# A minibinder for a Shedu SduA domain, mutation by mutation

The target is an SduA domain-containing protein of the Shedu anti-phage system, from Gammaproteobacteria; the sequence used may be a single domain of it.

Target sequence: MEVPIGNFRADMVLQYEQSHRRVLLVELERHLDQIFKKDNRLRSKVTHASQQVEDWIGEIRSGKNNIPDWLKREYVVEGAVVIGRSKNLTVSQKDTLRVINTNRIVKIMTYDDLLEQMMRLISIL

Starting sequence of the 67-residue binder: SDKLPVRTNKKIARFLFEYFRPELKKKAADATIIETDNGFIAIDKEGDKVSLTLEKEGGYYVVTVER

Backbone model:
Amino acid sequence: MEVPIGNFRADMVLQYEQSHRRVLLVELERHLDQIFKKDNRLRSKVTHASQQVEDWIGEIRSGKNNIPDWLKREYVVEGAVVIGRSKNLTVSQKDTLRVINTNRIVKIMTYDDLLEQMMRLISIL
Amino acid sequence: SDKLPVRTNKKIARFLFEYFRPELKKKAADATIIETDNGFIAIDKEGDKVSLTLEKEGGYYVVTVER
């Protein structure tokens, strides 16, 4: 069952407590799905999922929803759409994704990126 | 101490717990391992601890790494 946060339900919530107060709201898509269309633009399911997570972040920040006790007001809330695998991206597509992610509060990540990030966070604990 | 709780459904939580467990134990190869009923605690020679737990919380599950 998904994690309830006010009026929405997240597939996964990654929280870093104490020294860093950040929360990552995660929408999980299929690891077999492609991120990009043939013309190297994002697939509509990716942009739709990204917008959905942005809307959730907006609701949390506005104070409109009942927020769980474990999600403190001082936490910085970010988001991710997790889809596909890194081995299926070209170098150009990886570069494009890096640029896209620079200016968004919702990152688009592969499953490999997510696991690598989690292991990196665990290593620096 | 710092904590990394991951809240998700049962299937993903179990996967993450089983994914983290060998990696954390490998990093603590010469540490003392104390198995608990829902995870483990690894204590190195210097007394530094890392723990991994899996807990049910209402309708979802929480995998926590703590140091």

The site includes a target strand running from Asp11 to Glu17 and a helical surface from Leu115 to Ser123. The binder pairs its first strand with the former and lays its first helix against the latter.

All structures and outcomes here are computed predictions, untested by experiment. Each mutation is made in the binder and compared with the baseline, the best design so far, which is initially the starting sequence.

## Leu16Asp

Problem: Leu16, in the binder's first helix, rests on target Met118. Does Leu16Asp make a stronger binder, a weaker one, or no difference?

Solution: A much weaker one is predicted. No reliable binding arrangement emerges, probably because a charged carboxylate is costly to bury against methionine.

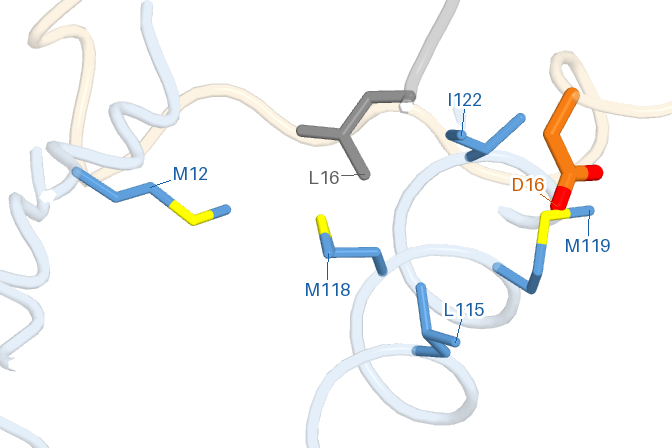
Leu16Asp near target Leu115, Met118 and Ile122, with the old side chain gray, the new one orange and target residues blue. These views use one predicted model apiece and draw its polar contacts as dashes; the text counts only contacts that most of the models share.

## Val6Leu

Problem: Val6, in the first strand, packs against target Met12 and Leu14. Would one expect Val6Leu to bind less well?

Solution: Yes, far weaker binding is expected, and the binder's placement becomes uncertain. Leucine is also hydrophobic, but may be too long and is less suited to strands.

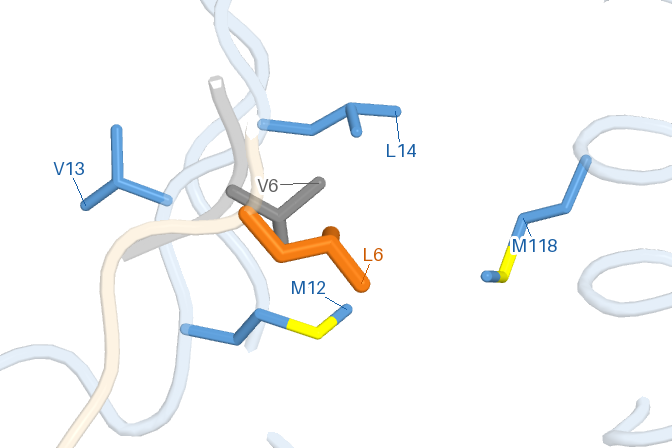
Val6Leu beside target Met12, Val13, Leu14 and Met118.

## Asn9Tyr

Problem: Asn9, in a loop, touches target Met1. Would swapping in Asn9Tyr be an upgrade?

Solution: No, it is a large predicted downgrade, with no convincing complex. The original contact hardly explains this; perhaps the loop needs asparagine's tolerance of unusual backbone angles.

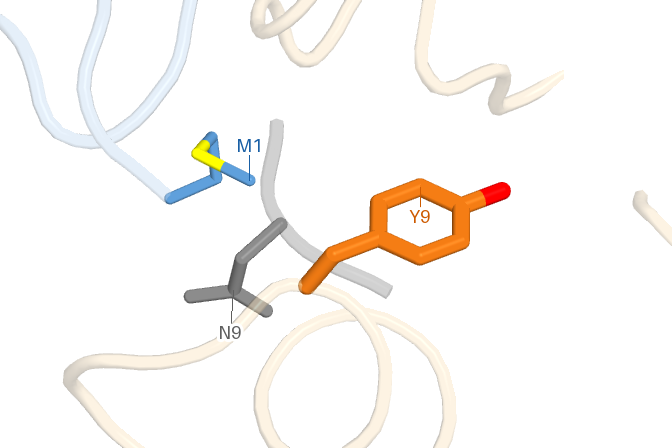
Asn9Tyr next to target Met1.

## Lys3Leu

Problem: Lys3, in the first strand, pairs backbone to backbone with target Glu17. If Lys3Leu is introduced, is binding predicted to drop?

Solution: Yes, sharply. Leucine only grazes target Gln15 and Tyr16, and the hydrogen bond disappears. A positive charge near the glutamate may help hold the strands together.

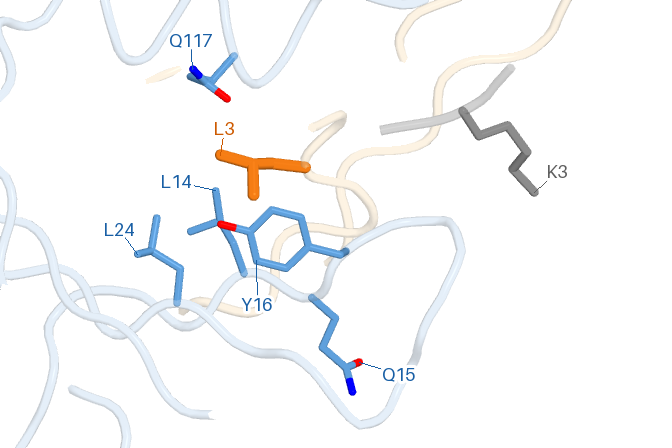
Lys3Leu with target Leu14, Gln15 and Tyr16, the old binder overlaid on the new pose.

## Thr8Trp

Problem: Thr8 ends the first strand, hydrogen-bonding to the backbone of target Asp11 and contacting Met12. What does Thr8Trp do to affinity?

Solution: It greatly lowers predicted affinity, leaving no dependable pose. Tryptophan lacks the hydroxyl and is probably too bulky here.

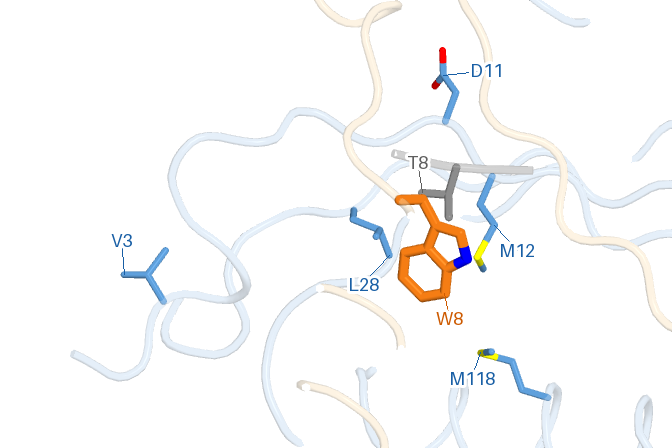
Thr8Trp among target Asp11, Met12, Leu28 and Met118.

## Phe20Val

Problem: Phe20, in the first helix, covers target Met118, Met119 and Ile122. Is Phe20Val stronger, weaker or unchanged as a binder?

Solution: Far weaker, by prediction. The binder shifts, and valine meets target Leu115 instead. Some contacts form elsewhere, but the backbone bond from Lys3 to target Glu17 breaks. Valine seems too small to fill the ring's space.

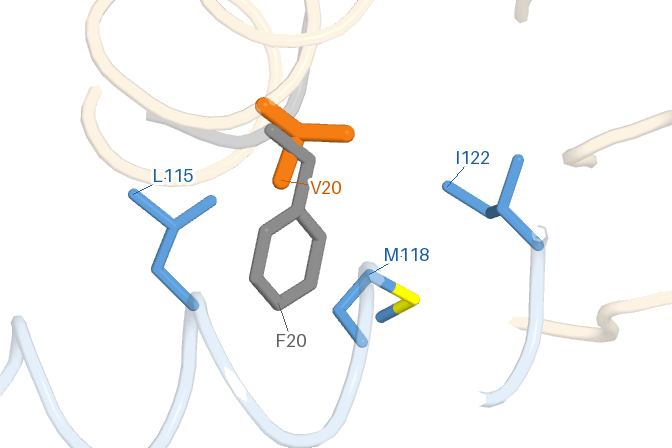
Phe20Val with target Leu115, Met118 and Ile122, the old binder overlaid on the new pose.

## Leu4Ile

Problem: Leu4, in the first strand, nestles against target Leu14, Tyr16 and Leu121. Should Leu4Ile be expected to bind less well?

Solution: Yes, considerably poorer binding is expected. Isoleucine keeps Tyr16 and Leu121 but loses Leu14. Packing rearranges elsewhere too, with binder Leu16 leaving target Met118 and binder Val50 reaching target Ile122. Branching close to the backbone apparently fits poorly.

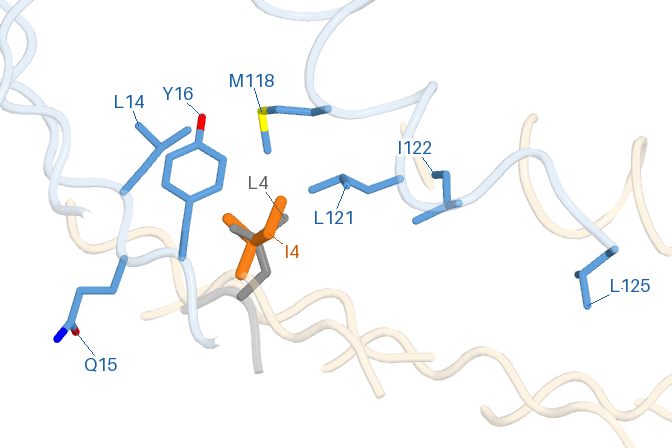
Leu4Ile surrounded by target Leu14, Tyr16, Leu121 and Ile122.

## Leu4Asn

Problem: Suppose the same leucine, against target Leu14, Tyr16 and Leu121, undergoes Leu4Asn. Is that an upgrade?

Solution: No, a severe downgrade is predicted, and the binder finds no clear seat. Asparagine resembles leucine in outline but is polar, so this spot seems to need both shape and hydrophobicity.

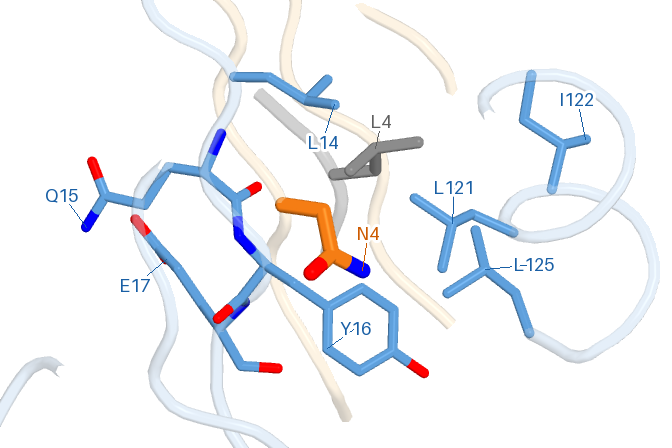
Leu4Asn overlaid on the baseline pose near target Leu14, Tyr16 and Leu121.

## Ser1Tyr

Problem: Ser1, at the binder's tip, just brushes target Gln18. With Ser1Tyr, is binding predicted to fall?

Solution: Yes, it falls, though less steeply than for the earlier mutants. Tyrosine makes only glancing contact with target Glu17, and the contacts do not explain the loss.

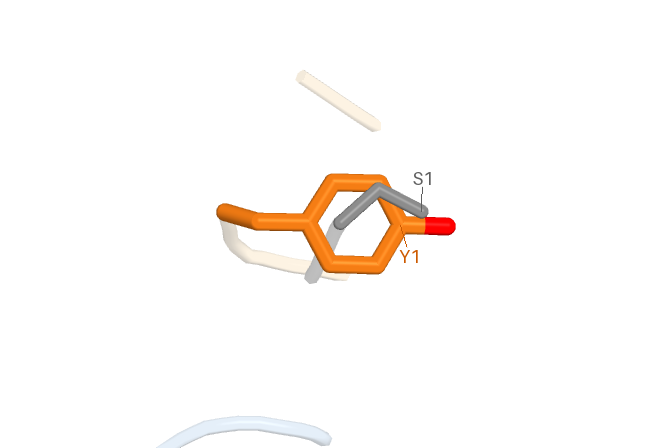
Ser1Tyr, with no target residue close enough to draw.

## Arg7Gln

Problem: Arg7, in the first strand, lies against target Val3 and Trp70, pairs with the Val13 backbone and hydrogen-bonds to Gln15. How does Arg7Gln affect affinity?

Solution: Predicted affinity plunges, and no credible pose remains. Glutamine can hydrogen-bond, but probably lacks the reach and flat, charged tip that suit Trp70.

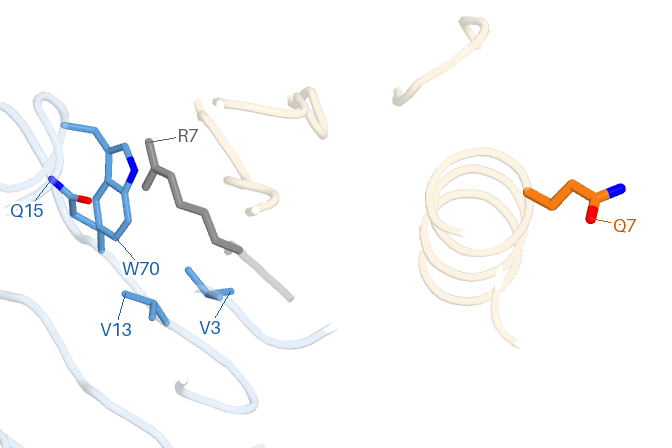
Arg7Gln overlaid on the baseline pose beside target Val3, Val13, Gln15 and Trp70.

## Tyr19Phe

Problem: Tyr19, in the first helix, leans on target Leu115 and Met119. Where does Tyr19Phe belong: stronger, weaker or unchanged?

Solution: Much weaker in the model, with the binding arrangement in doubt. Only a hydroxyl is removed, and it has no apparent hydrogen bond to the target, so the reason is unclear.

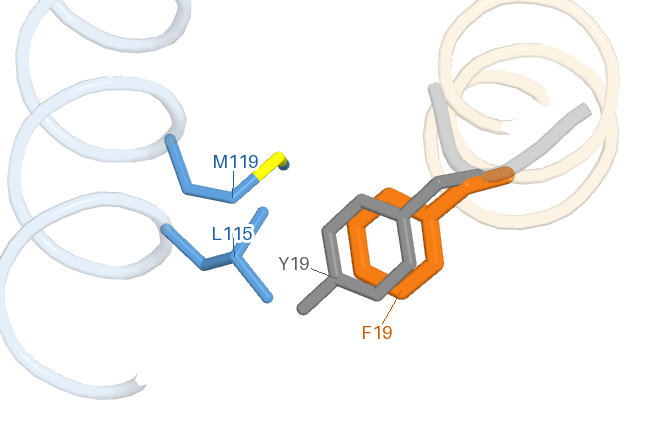
Tyr19Phe overlaid on the baseline pose by target Leu115 and Met119.

## Tyr60Glu

Problem: Tyr60, in the fifth strand, contacts target Val3 and Pro4 and hydrogen-bonds to Trp70. Would one anticipate poorer binding from Tyr60Glu?

Solution: Yes, far poorer binding is predicted, without a trustworthy complex. Glutamate could accept a hydrogen bond, but likely cannot replace a ring against these nonpolar residues.

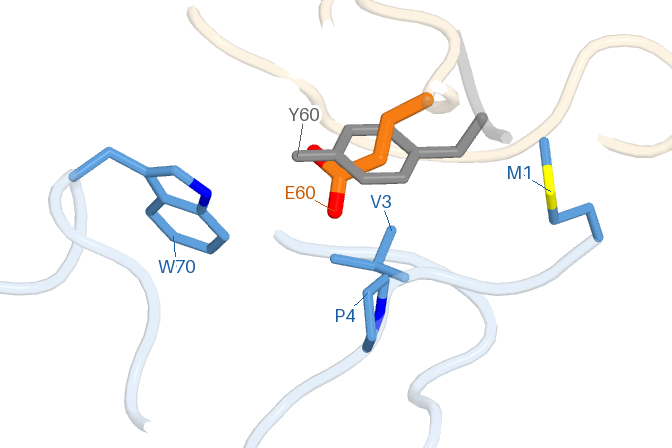
Tyr60Glu near target Met1, Val3, Pro4 and Trp70.

## Val6Thr

Problem: Binder Val6 sits on target Met12 and Leu14. Would Val6Thr be a step up?

Solution: No, it is a long step down in predicted binding, and the pose is unresolved. Threonine keeps valine's shape but adds polarity. Together with Val6Leu, this suggests a need for a compact, nonpolar side chain.

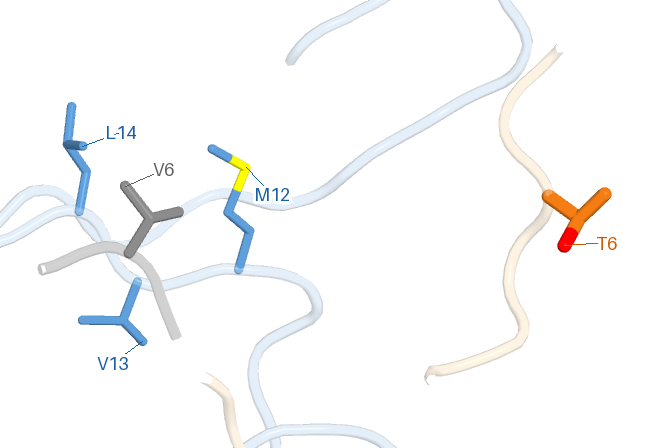
Val6Thr overlaid on the baseline pose beside target Met12, Val13 and Leu14.

## Lys27Pro

Problem: Lys27, late in the first helix, touches and hydrogen-bonds to target Ser123. Assuming Lys27Pro, is binding predicted to decline?

Solution: Yes, steeply, and the binder cannot be placed with confidence. Proline cannot donate a hydrogen bond and probably distorts the helix.

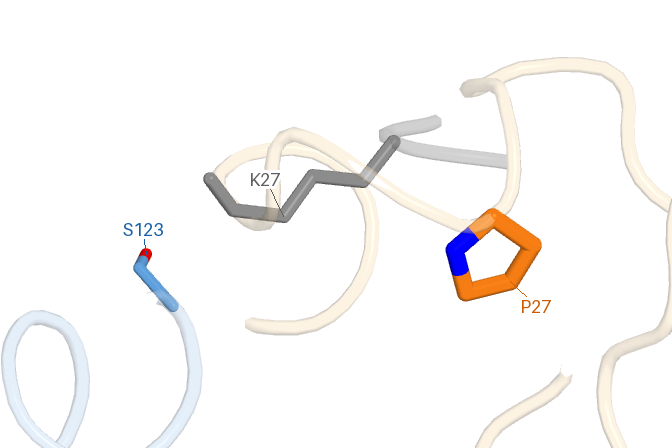
Lys27Pro overlaid on the baseline pose near target Ser123.

## Leu24His

Problem: Leu24, in the first helix, presses on target Ile122. What does Leu24His do to affinity?

Solution: It cuts computed affinity heavily, leaving no well-defined complex. A polar, rigid imidazole is likely a poor partner for isoleucine.

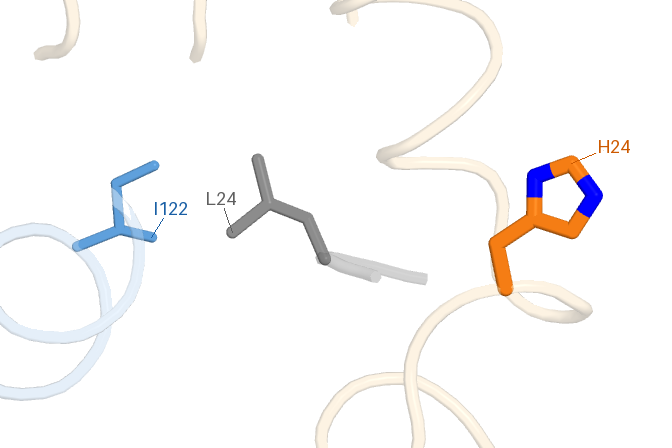
Leu24His overlaid on the baseline pose against target Ile122.

## Lys3Arg

Problem: Binder Lys3 meets target Glu17 through the backbone. Does Lys3Arg give a stronger, weaker or unchanged binder?

Solution: A stronger one is predicted, and this mutant becomes the baseline. Arginine keeps the backbone bond, packs against Glu17 and forms a salt bridge with it. Its reach probably helps, and the value of positive charge fits the Lys3Leu result.

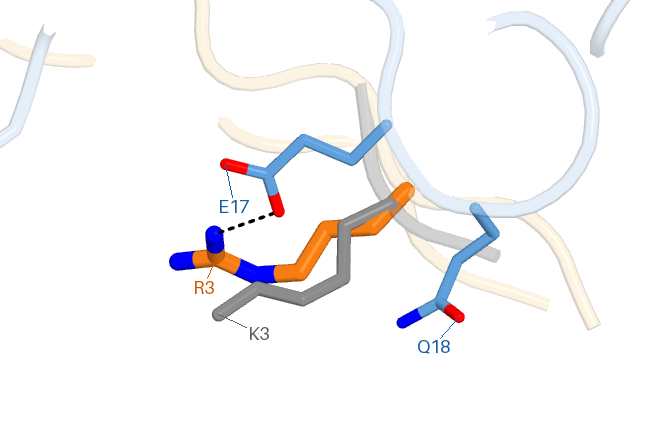
Lys3Arg beside target Glu17 and Gln18.

## Pro5Ile

Problem: Pro5, in the first strand, pairs with the backbone of target Gln15 and touches Gln15 and Glu17. Would one expect Pro5Ile to bind less well than the baseline carrying Arg3?

Solution: No, better binding is expected, and the mutation is kept. Isoleucine retains the bond and packing with Gln15, though not the Glu17 contact. Binder Leu4 now reaches target Ile122, and binder Lys27 hydrogen-bonds to that residue's backbone. Isoleucine favors strands, so it may let this one settle more closely.

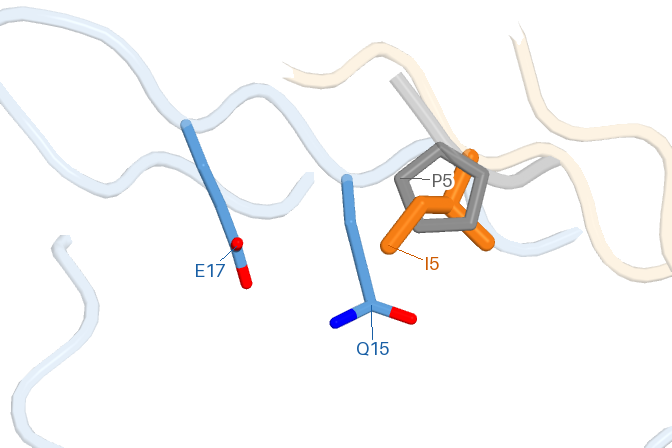
Pro5Ile next to target Gln15 and Glu17.

## The resulting design

The best design carries Lys3Arg and Pro5Ile. It is predicted to bind far better than the starting design, with a confidently modelled interface.

Final sequence: SDRLIVRTNKKIARFLFEYFRPELKKKAADATIIETDNGFIAIDKEGDKVSLTLEKEGGYYVVTVER

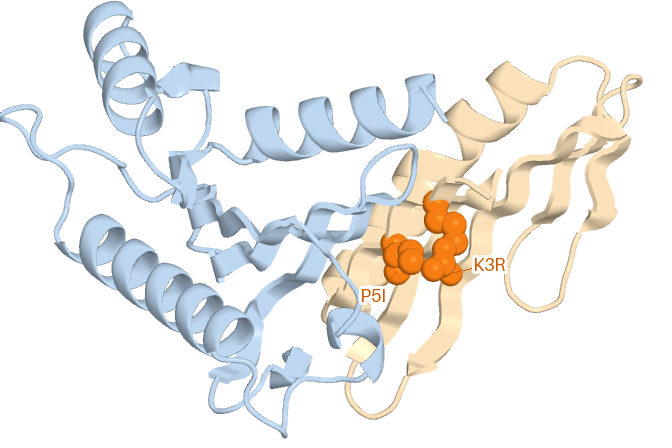
The whole final complex, with the target pale blue, the binder pale orange and the changed side chains as orange spheres.

## What this target wants from a binder

The predictions favor a binder strand paired with target Asp11 to Glu17. Along it, they favor arginine at position 3 for target Glu17, leucine at 4, strand-friendly isoleucine at 5, compact valine at 6, long arginine at 7 and hydrogen-bonding threonine at 8, followed by asparagine in the loop.

Against the target's helix, they favor hydrophobic binder residues Leu16, Phe20 and Leu24, together with Tyr19, and Lys27 for hydrogen bonding at the edge. Binder Tyr60 supplies a ring for target Val3 and Pro4 and a hydrogen bond to Trp70.

They argue against polar or charged groups on the hydrophobic patches, large rings at binder positions 1, 8 and 9, a small side chain at 20, and proline in the helix. Even conservative swaps deserve caution, since Leu4Ile, Val6Leu and Tyr19Phe all carry large predicted costs.